# Designing a minibinder against a DUF1476 domain-containing protein

The target was a DUF1476 domain-containing protein from Rhodospirillales.

Target sequence: MSNSFNDREKAFESKFSHDQETDFKINARRNKLLGLWAAGKLGLSDDEADAYAQEVVKADFEEVGHDDVVRKVLADFTEKGIDISKHLIETELLKLTAVAREQVVSKE

Starting minibinder: SAVRRELERLMRVHFSGKVDDPDVVAATIRRLRELLRTARMSDRTRHRIEKLIEWLYVLEDRILEKQAREAAQ

Computed backbone of the complex, before any changes:
């Protein structure tokens, strides 16, 4: 006969761990999608786009939040003379967050 | 701290670009998630672990996609 406190604690920890894993996957997918979108604007090939998306995800290490990703993309657009504002990049990030959630959740 | 030192080691290993075994990546993700559950750490170290996990999921996907492409050839 199982201990009911242990069973409830295990169920909570399992749900919390699963929800946390889902959040990590959503965030990873969103950043990859943003990188691919930006690579398209930059005129990169499919192989270059994949590498660029990896670098975009890596940029998020330095500060809390998503400002580092947006700043990286904005800087790259500015260097190439692409007139896409920070606000437009942030709007795209929000849209891609919803896309990423659907892609990750539908596979569970 | 021991947690920060372990994080920095794992970053060096994976950012080198030499990891191409998805089982190694998955094990690293599991280790980092366990650290988040059980270890004490600063907010900055916690943030960096969370971001490394996100990056490792992207890496894992790239490795698996490459393996699937090669298997289809």
């Amino acid at each position: 006969m199982s201990n009911s406190f242990n069973d409830r604690e295990k169920a909570f920890e399992s749900k919390f761990s699963h929800d946390q894993e889902t959040d990590f996957k959503i965030n990873a997918r969103r950043n990859k999608l943003l990188g691919l979108w930006a690579a398209g604007k930059l005129g990169l090939s499919d192989d270059e786009a994949d590498a660029y998306a990896q670098e975009v995800v890596k940029a998020d290490f330095e500060e809390v939040g998503h400002d580092d990703v947006v700043r990286k993309v904005l800087a790259d657009f500015t260097e190439k003379g692409i007139d896409i504002s920070k606000h437009l990049i942030e709007t795209e990030l929000l849209k891609l967050t919803a896309v990423a959630r659907e892609q990750v959740v539908s596979k569970e | 701290s021991a947690v920060r030192r372990e994080l920095e080691r794992l970053m060096r290993v994976h950012f080198s670009g030499k990891v191409d075994d998805p089982d190694v990546v998955a094990a690293t993700i599991r280790r980092l998630r366990e650290l988040l559950r059980t270890a004490r750490m600063s907010d900055r170290t916690r943030h960096r672990i969370e971001k490394l996990i996100e990056w490792l999921y992207v890496l894992e996907d790239r490795i698996l996609e490459k393996q699937a492409r090669e298997a289809a050839q």

All structures and outcomes below were predicted by computation, and none has been tested experimentally.

## The C-terminal half of binder helix 3

The first mutant, with lysine in place of Glu54 and alanine in place of Glu65, ranked worse than the starting design, which remained the baseline. Glu54 had lain against target Phe24, Asn27 and Ala28, hydrogen-bonding to Asn27, while Glu65 had formed a salt bridge with target Lys32. The mutant could not be placed reliably on the target, and neither mutation could be blamed separately.

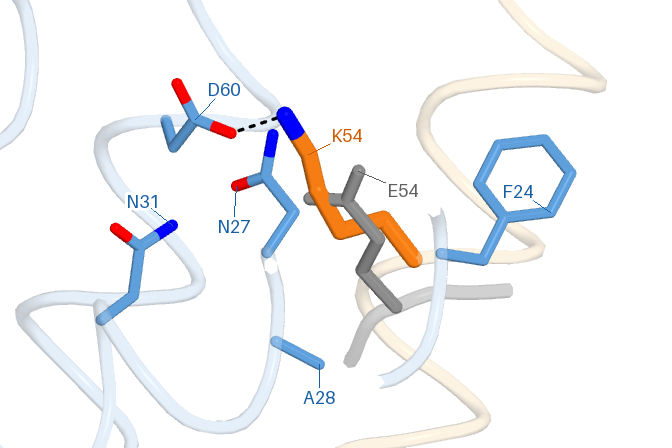
Lysine in place of Glu54 near target Phe24, Asn27, Ala28 and Asp60, with the old side chain gray, the new one orange and target residues blue. Here and below, any dashes link polar atoms that lie close in one sampled model; the text goes by what most predictions agree on, which may be fewer bonds.

Arginine in place of Val58 left the ranking about the same and was not kept. Valine had touched target Ala28, whereas arginine reached Lys32 and Gln54 and paired with Asp50. The new salt bridge may have been offset by repulsion from Lys32 and by lost contacts at neighboring binder positions.

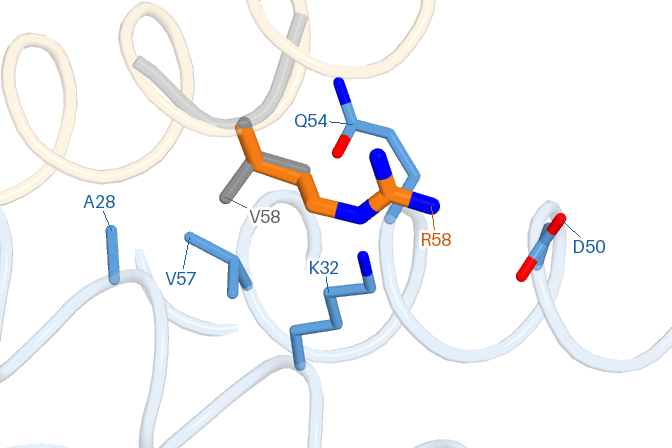
Arginine in place of Val58, with target Ala28, Lys32, Asp50 and Gln54.

With glutamate in place of Asp61, the design again ranked level with the baseline. The longer acid retained the salt bridge to target Arg29 and added one to Lys32. Either acid appeared to suit this basic patch, and aspartate stayed.

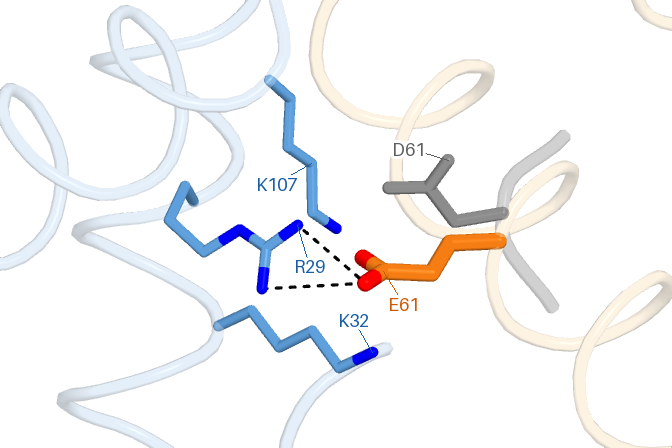
Glutamate in place of Asp61, with target Arg29 and Lys32.

Histidine in place of Arg62 made no appreciable difference and was set aside. It preserved the hydrogen bond to target Gln54 but gave up the salt bridge to Asp50, suggesting that this exposed charge pair had contributed little.

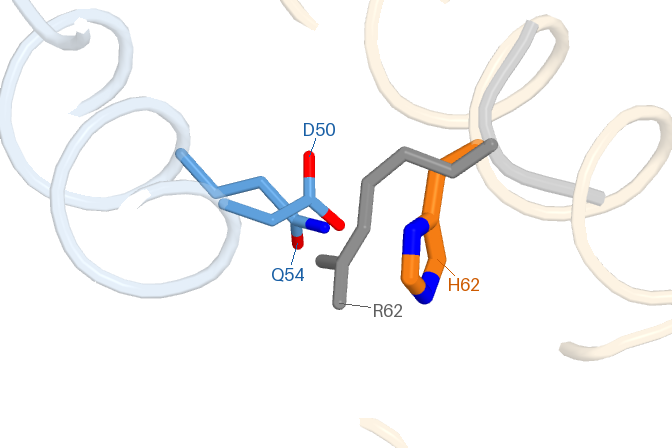
Histidine in place of Arg62, with target Asp50 and Gln54.

Phenylalanine in place of Arg62 ranked better and became the baseline. Arginine's polar bonds gave way to a ring resting against target Lys32, Asp50, Ala53 and Gln54. Charged and polar residues also have nonpolar carbon stems, and covering these with a broad hydrophobic group was probably worth more than bonding to their tips.

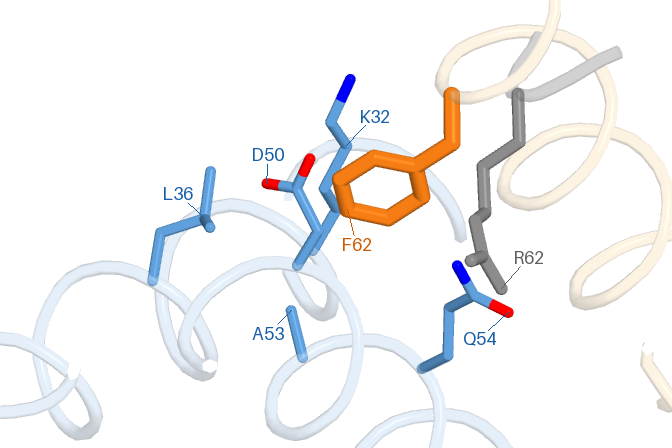
Phenylalanine in place of Arg62, with target Lys32, Leu36, Asp50, Ala53 and Gln54.

## Around target Phe24 and Phe61

The mutant with arginine in place of Ile53 ranked worse and was discarded. Arginine still touched target Phe24 and gained a salt bridge to Glu21, but binder Glu54 lost its contact and hydrogen bond with target Asn27. A compact hydrophobic residue seemed the better partner for the Phe24 ring.

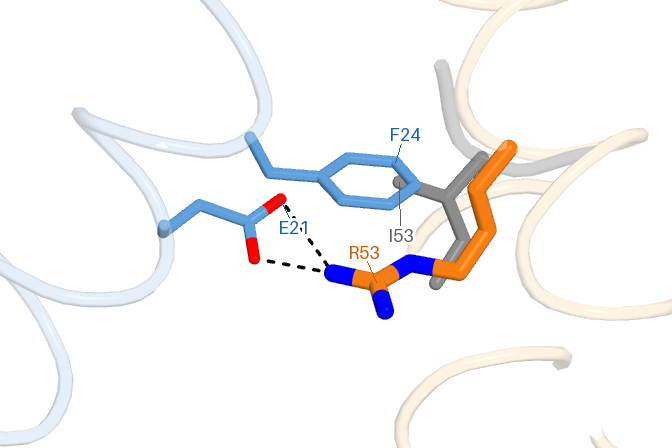
Arginine in place of Ile53, with target Glu21 and Phe24.

Combining asparagine in place of His47 with lysine in place of Glu54 gave a far worse ranking. His47 had touched Val64 in a target loop, and Glu54 had hydrogen-bonded to target Asn27, but the discarded mutant had no dependable predicted arrangement. Lysine might have been expected to benefit from nearby target Asp60, yet both mutants containing it had fallen behind. That cast suspicion on Lys54, although it was never tested alone.

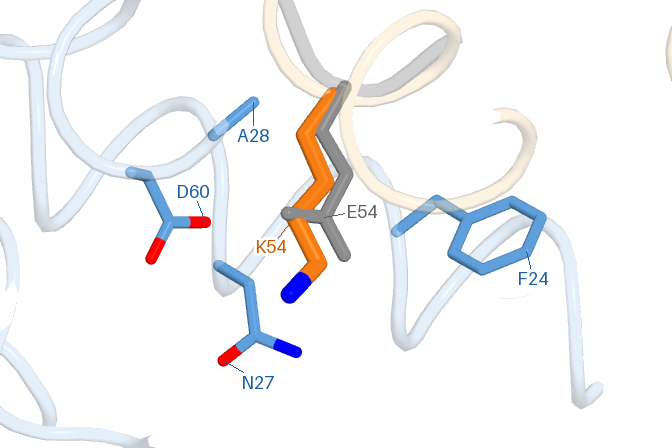
Lysine in place of Glu54, with target Phe24, Asn27, Ala28 and Asp60.

Glutamine in place of Arg30, together with phenylalanine in place of Leu59, ranked better, and both mutations were carried forward. In helix 2, binder Arg30 had made no persistent contact, and glutamine only grazed target Glu21. Position 59 just brushed target Gln54 before and after. Elsewhere, binder Arg33 gained a hydrogen bond to target Ser17, while binder Leu52 and Glu54 lost contact with Phe61 and Phe24, respectively. These shifts did not clearly explain the gain or assign it to either mutation.

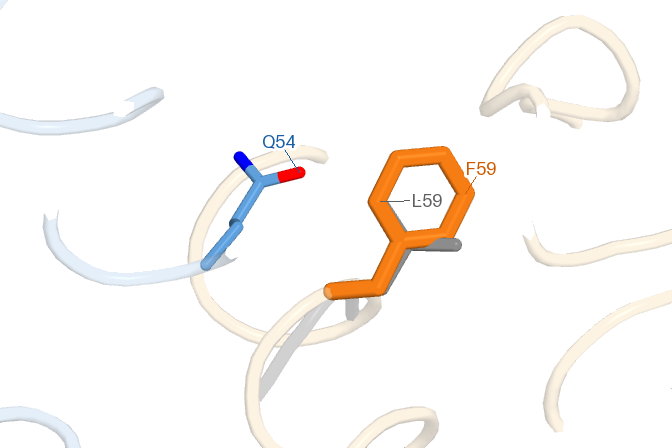
Phenylalanine in place of Leu59, with target Gln54.

Tyrosine in place of Arg48 ranked far worse, so arginine was retained. Both side chains lay against target Phe61. Binder Leu52 regained contact with that ring, while binder Asp61 lost a salt bridge it had by then formed with target Lys32. The local contacts offered little explanation for so large a drop.

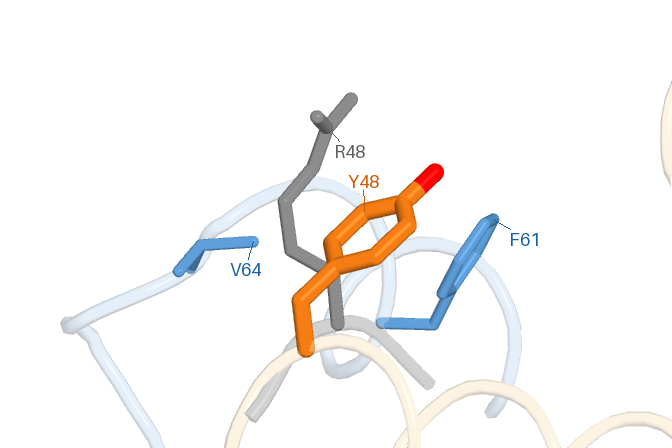
Tyrosine in place of Arg48, with target Phe61 and Val64.

The design also ranked worse with isoleucine in place of Glu50, and the baseline stood. Either residue touched target Phe24, but the mutant lost the contact between that ring and binder Leu36. The branched side chain may have disturbed the fit of its neighbors, so added hydrophobicity brought no benefit here.

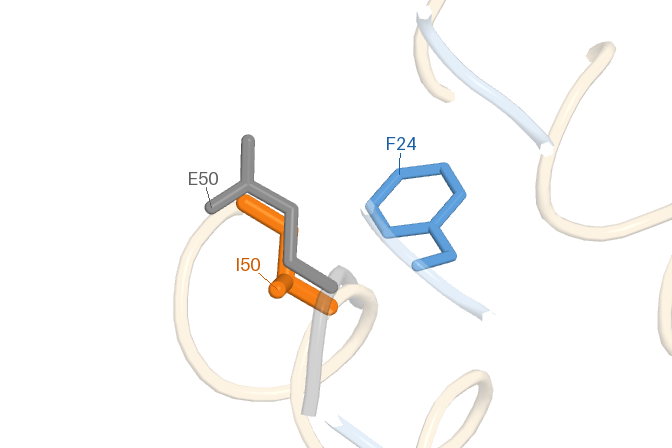
Isoleucine in place of Glu50, with target Phe24.

## Helix 3 along target residues 50 to 61

Arginine in place of Lys51 ranked better and entered the baseline. Like lysine, it lay against target Asp60 and Phe61, but it showed neither the salt bridge to Asp60 nor the close approach to positively charged target Arg30. Relief of that repulsion may have helped, and the gain evidently did not require a new charge pair.

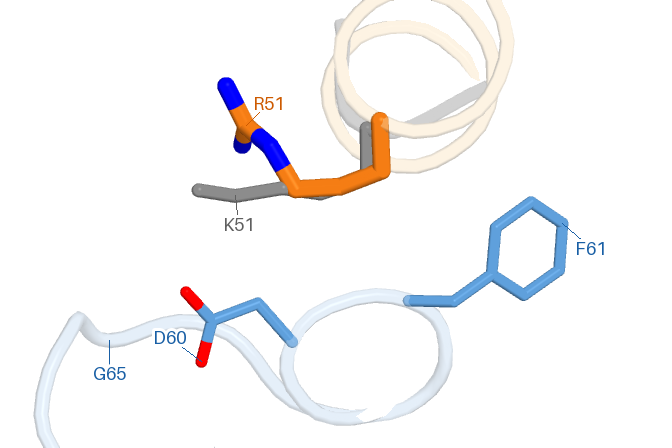
Arginine in place of Lys51, with target Asp60 and Phe61.

With glutamine in place of Val58, the design ranked far worse and was dropped. In this baseline, valine sat among target Ala28, Lys32 and Val57. Glutamine traded Lys32 for Gln54, and binder Asp61 lost its salt bridge to Lys32, although binder Arg51 gained one to Asp60. An amide without a bonding partner may have been costly in this largely nonpolar site, whereas the earlier arginine had reached a compensating charge.

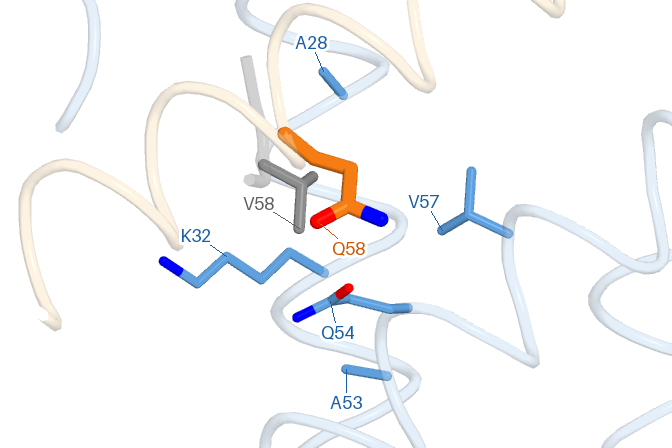
Glutamine in place of Val58, with target Ala28, Lys32, Gln54 and Val57.

Phenylalanine in place of Arg51 likewise ranked far worse and was not adopted. Arginine had fitted against target Asp60 and Phe61, but no trustworthy placement emerged for the mutant. A rigid, bulky ring may have been hard to accommodate beside the aspartate, though there were no reliable contacts to confirm this.

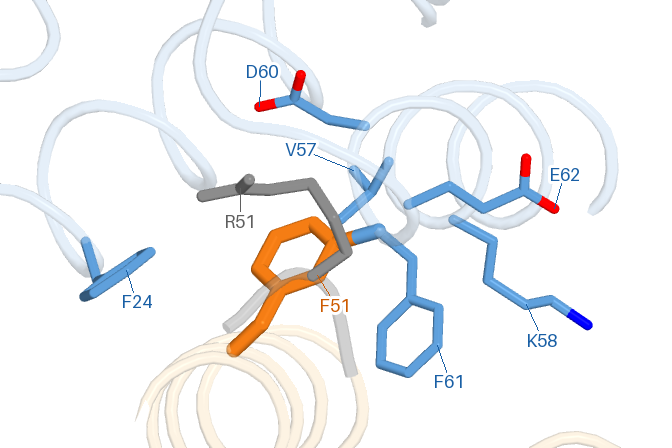
Phenylalanine in place of Arg51, with target Phe24, Val57, Asp60 and Phe61.

Methionine in place of Phe62 ranked worse, leaving phenylalanine in the baseline. It still touched target Lys32, Asp50 and Gln54 but no longer reached Leu36 or Ala53, and the salt bridge from binder Asp61 to Lys32 disappeared. The slimmer chain apparently covered less of the patch than the ring did.

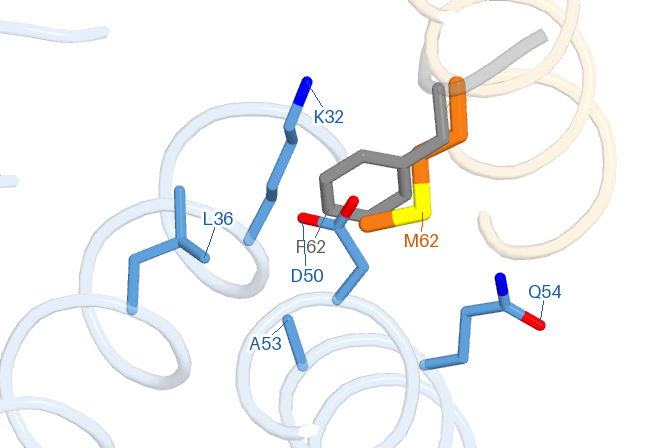
Methionine in place of Phe62, with target Lys32, Leu36, Asp50, Ala53 and Gln54.

A far worse ranking followed from phenylalanine in place of Val58, which was rejected. The ring touched target Lys32, Gln54 and Val57 but not Ala28. Despite some new bonds elsewhere, binder Glu54 also left Ala28, binder Leu36 left Phe24, and binder His47 lost its hydrogen bond to the target Asp60 backbone. Such widespread changes suggested that the ring, unable to bend away as arginine could, had shifted the binder.

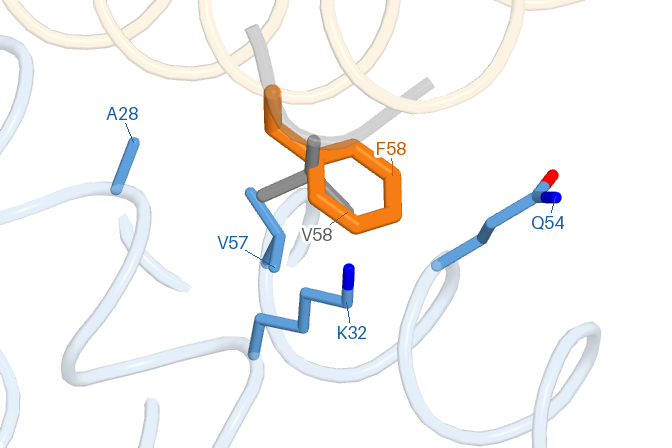
Phenylalanine in place of Val58, with target Ala28, Lys32, Gln54 and Val57.

## Helix 1 and target Lys58 and Phe61

Leucine in place of Phe15, paired with alanine in place of Arg51, ranked about the same as the baseline, and neither was kept. Leucine maintained the contacts with target Lys58 and Phe61 and added a backbone hydrogen bond to Lys58. Alanine touched Phe61 but not Asp60, and binder Arg48 lost contact with Phe61. Neither original side chain seemed indispensable, although opposing effects could have cancelled.

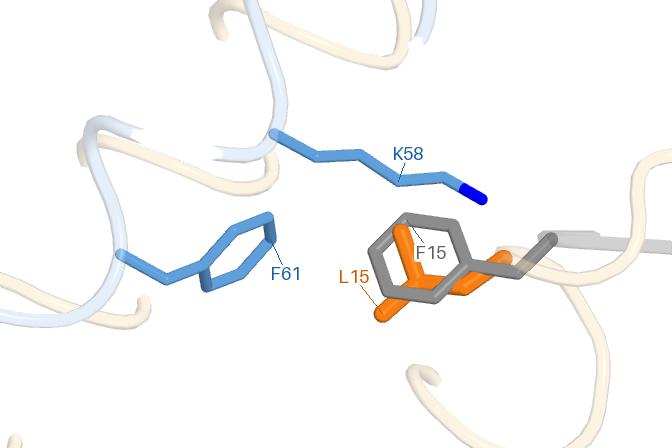
Leucine in place of Phe15, with target Lys58 and Phe61.

Histidine in place of Phe15 ranked far worse and was discarded. It made the same kinds of contact as leucine, but binder His47 lost its hydrogen bond to the target Asp60 backbone. Since leucine had been tolerated in the double mutant, the position probably needed hydrophobic character more than an aromatic ring.

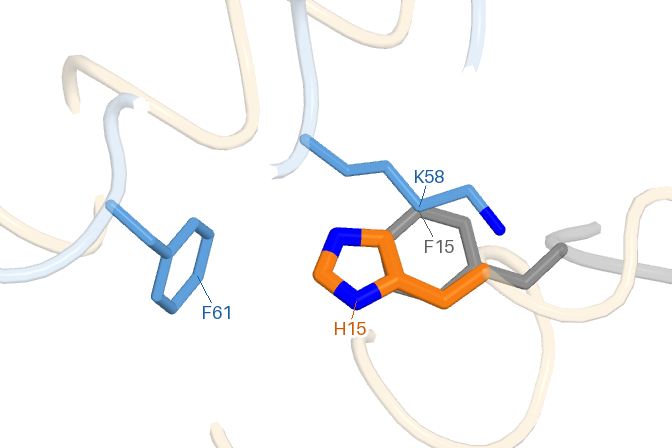
Histidine in place of Phe15, with target Lys58 and Phe61.

## The interface as a whole

The best design carried glutamine in place of Arg30, arginine in place of Lys51, phenylalanine in place of Leu59 and phenylalanine in place of Arg62. It ranked far better than the start, and its interface was predicted with confidence.

Final sequence: SAVRRELERLMRVHFSGKVDDPDVVAATIQRLRELLRTARMSDRTRHRIERLIEWLYVFEDFILEKQAREAAQ

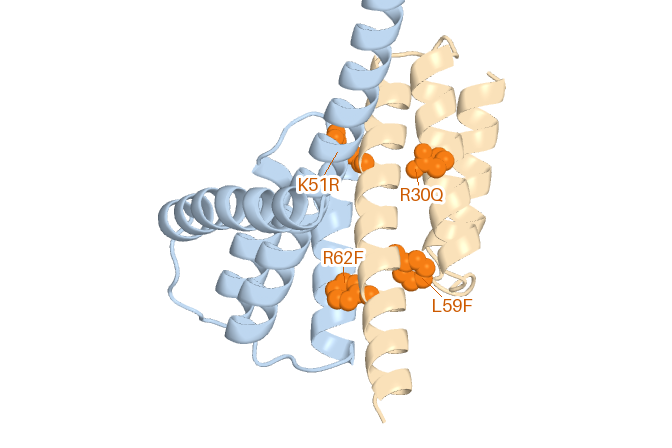
The whole final complex, with the target pale blue, the binder pale orange and the side chains that differ from the start as orange spheres.

The predictions favored a binder that laid helix 3 across the target and enclosed its two interface phenylalanines. Target Phe24 was covered by binder Leu36, Glu50, Ile53, Glu54 and Tyr57, and target Phe61 by binder Met11, Phe15, Arg48 and Arg51. The preferred side chains were hydrophobic at binder positions 15 and 53, small and nonpolar at 58, and a broad nonpolar ring at 62. Arginine did best at 51, although alanine was tolerated alongside Leu15. Gln30 and Phe59 were supported only as a pair.

Polar contacts completed the modelled interface. Binder Arg33 engaged target Ser17 and Glu21, His47 bonded to the target backbone at Asp60 and Glu63, and Glu54 bonded to target Asn27. Acids at binder positions 61 and 65 matched the basic patch of target Arg29 and Lys32.

The predictions argued against histidine at 15, tyrosine at 48, isoleucine at 50, phenylalanine at 51, arginine at 53, glutamine or phenylalanine at 58, methionine at 62 and, less certainly, lysine at 54. Extra salt bridges alone did not raise the ranking, and the models generally favored close nonpolar packing that left neighboring contacts intact.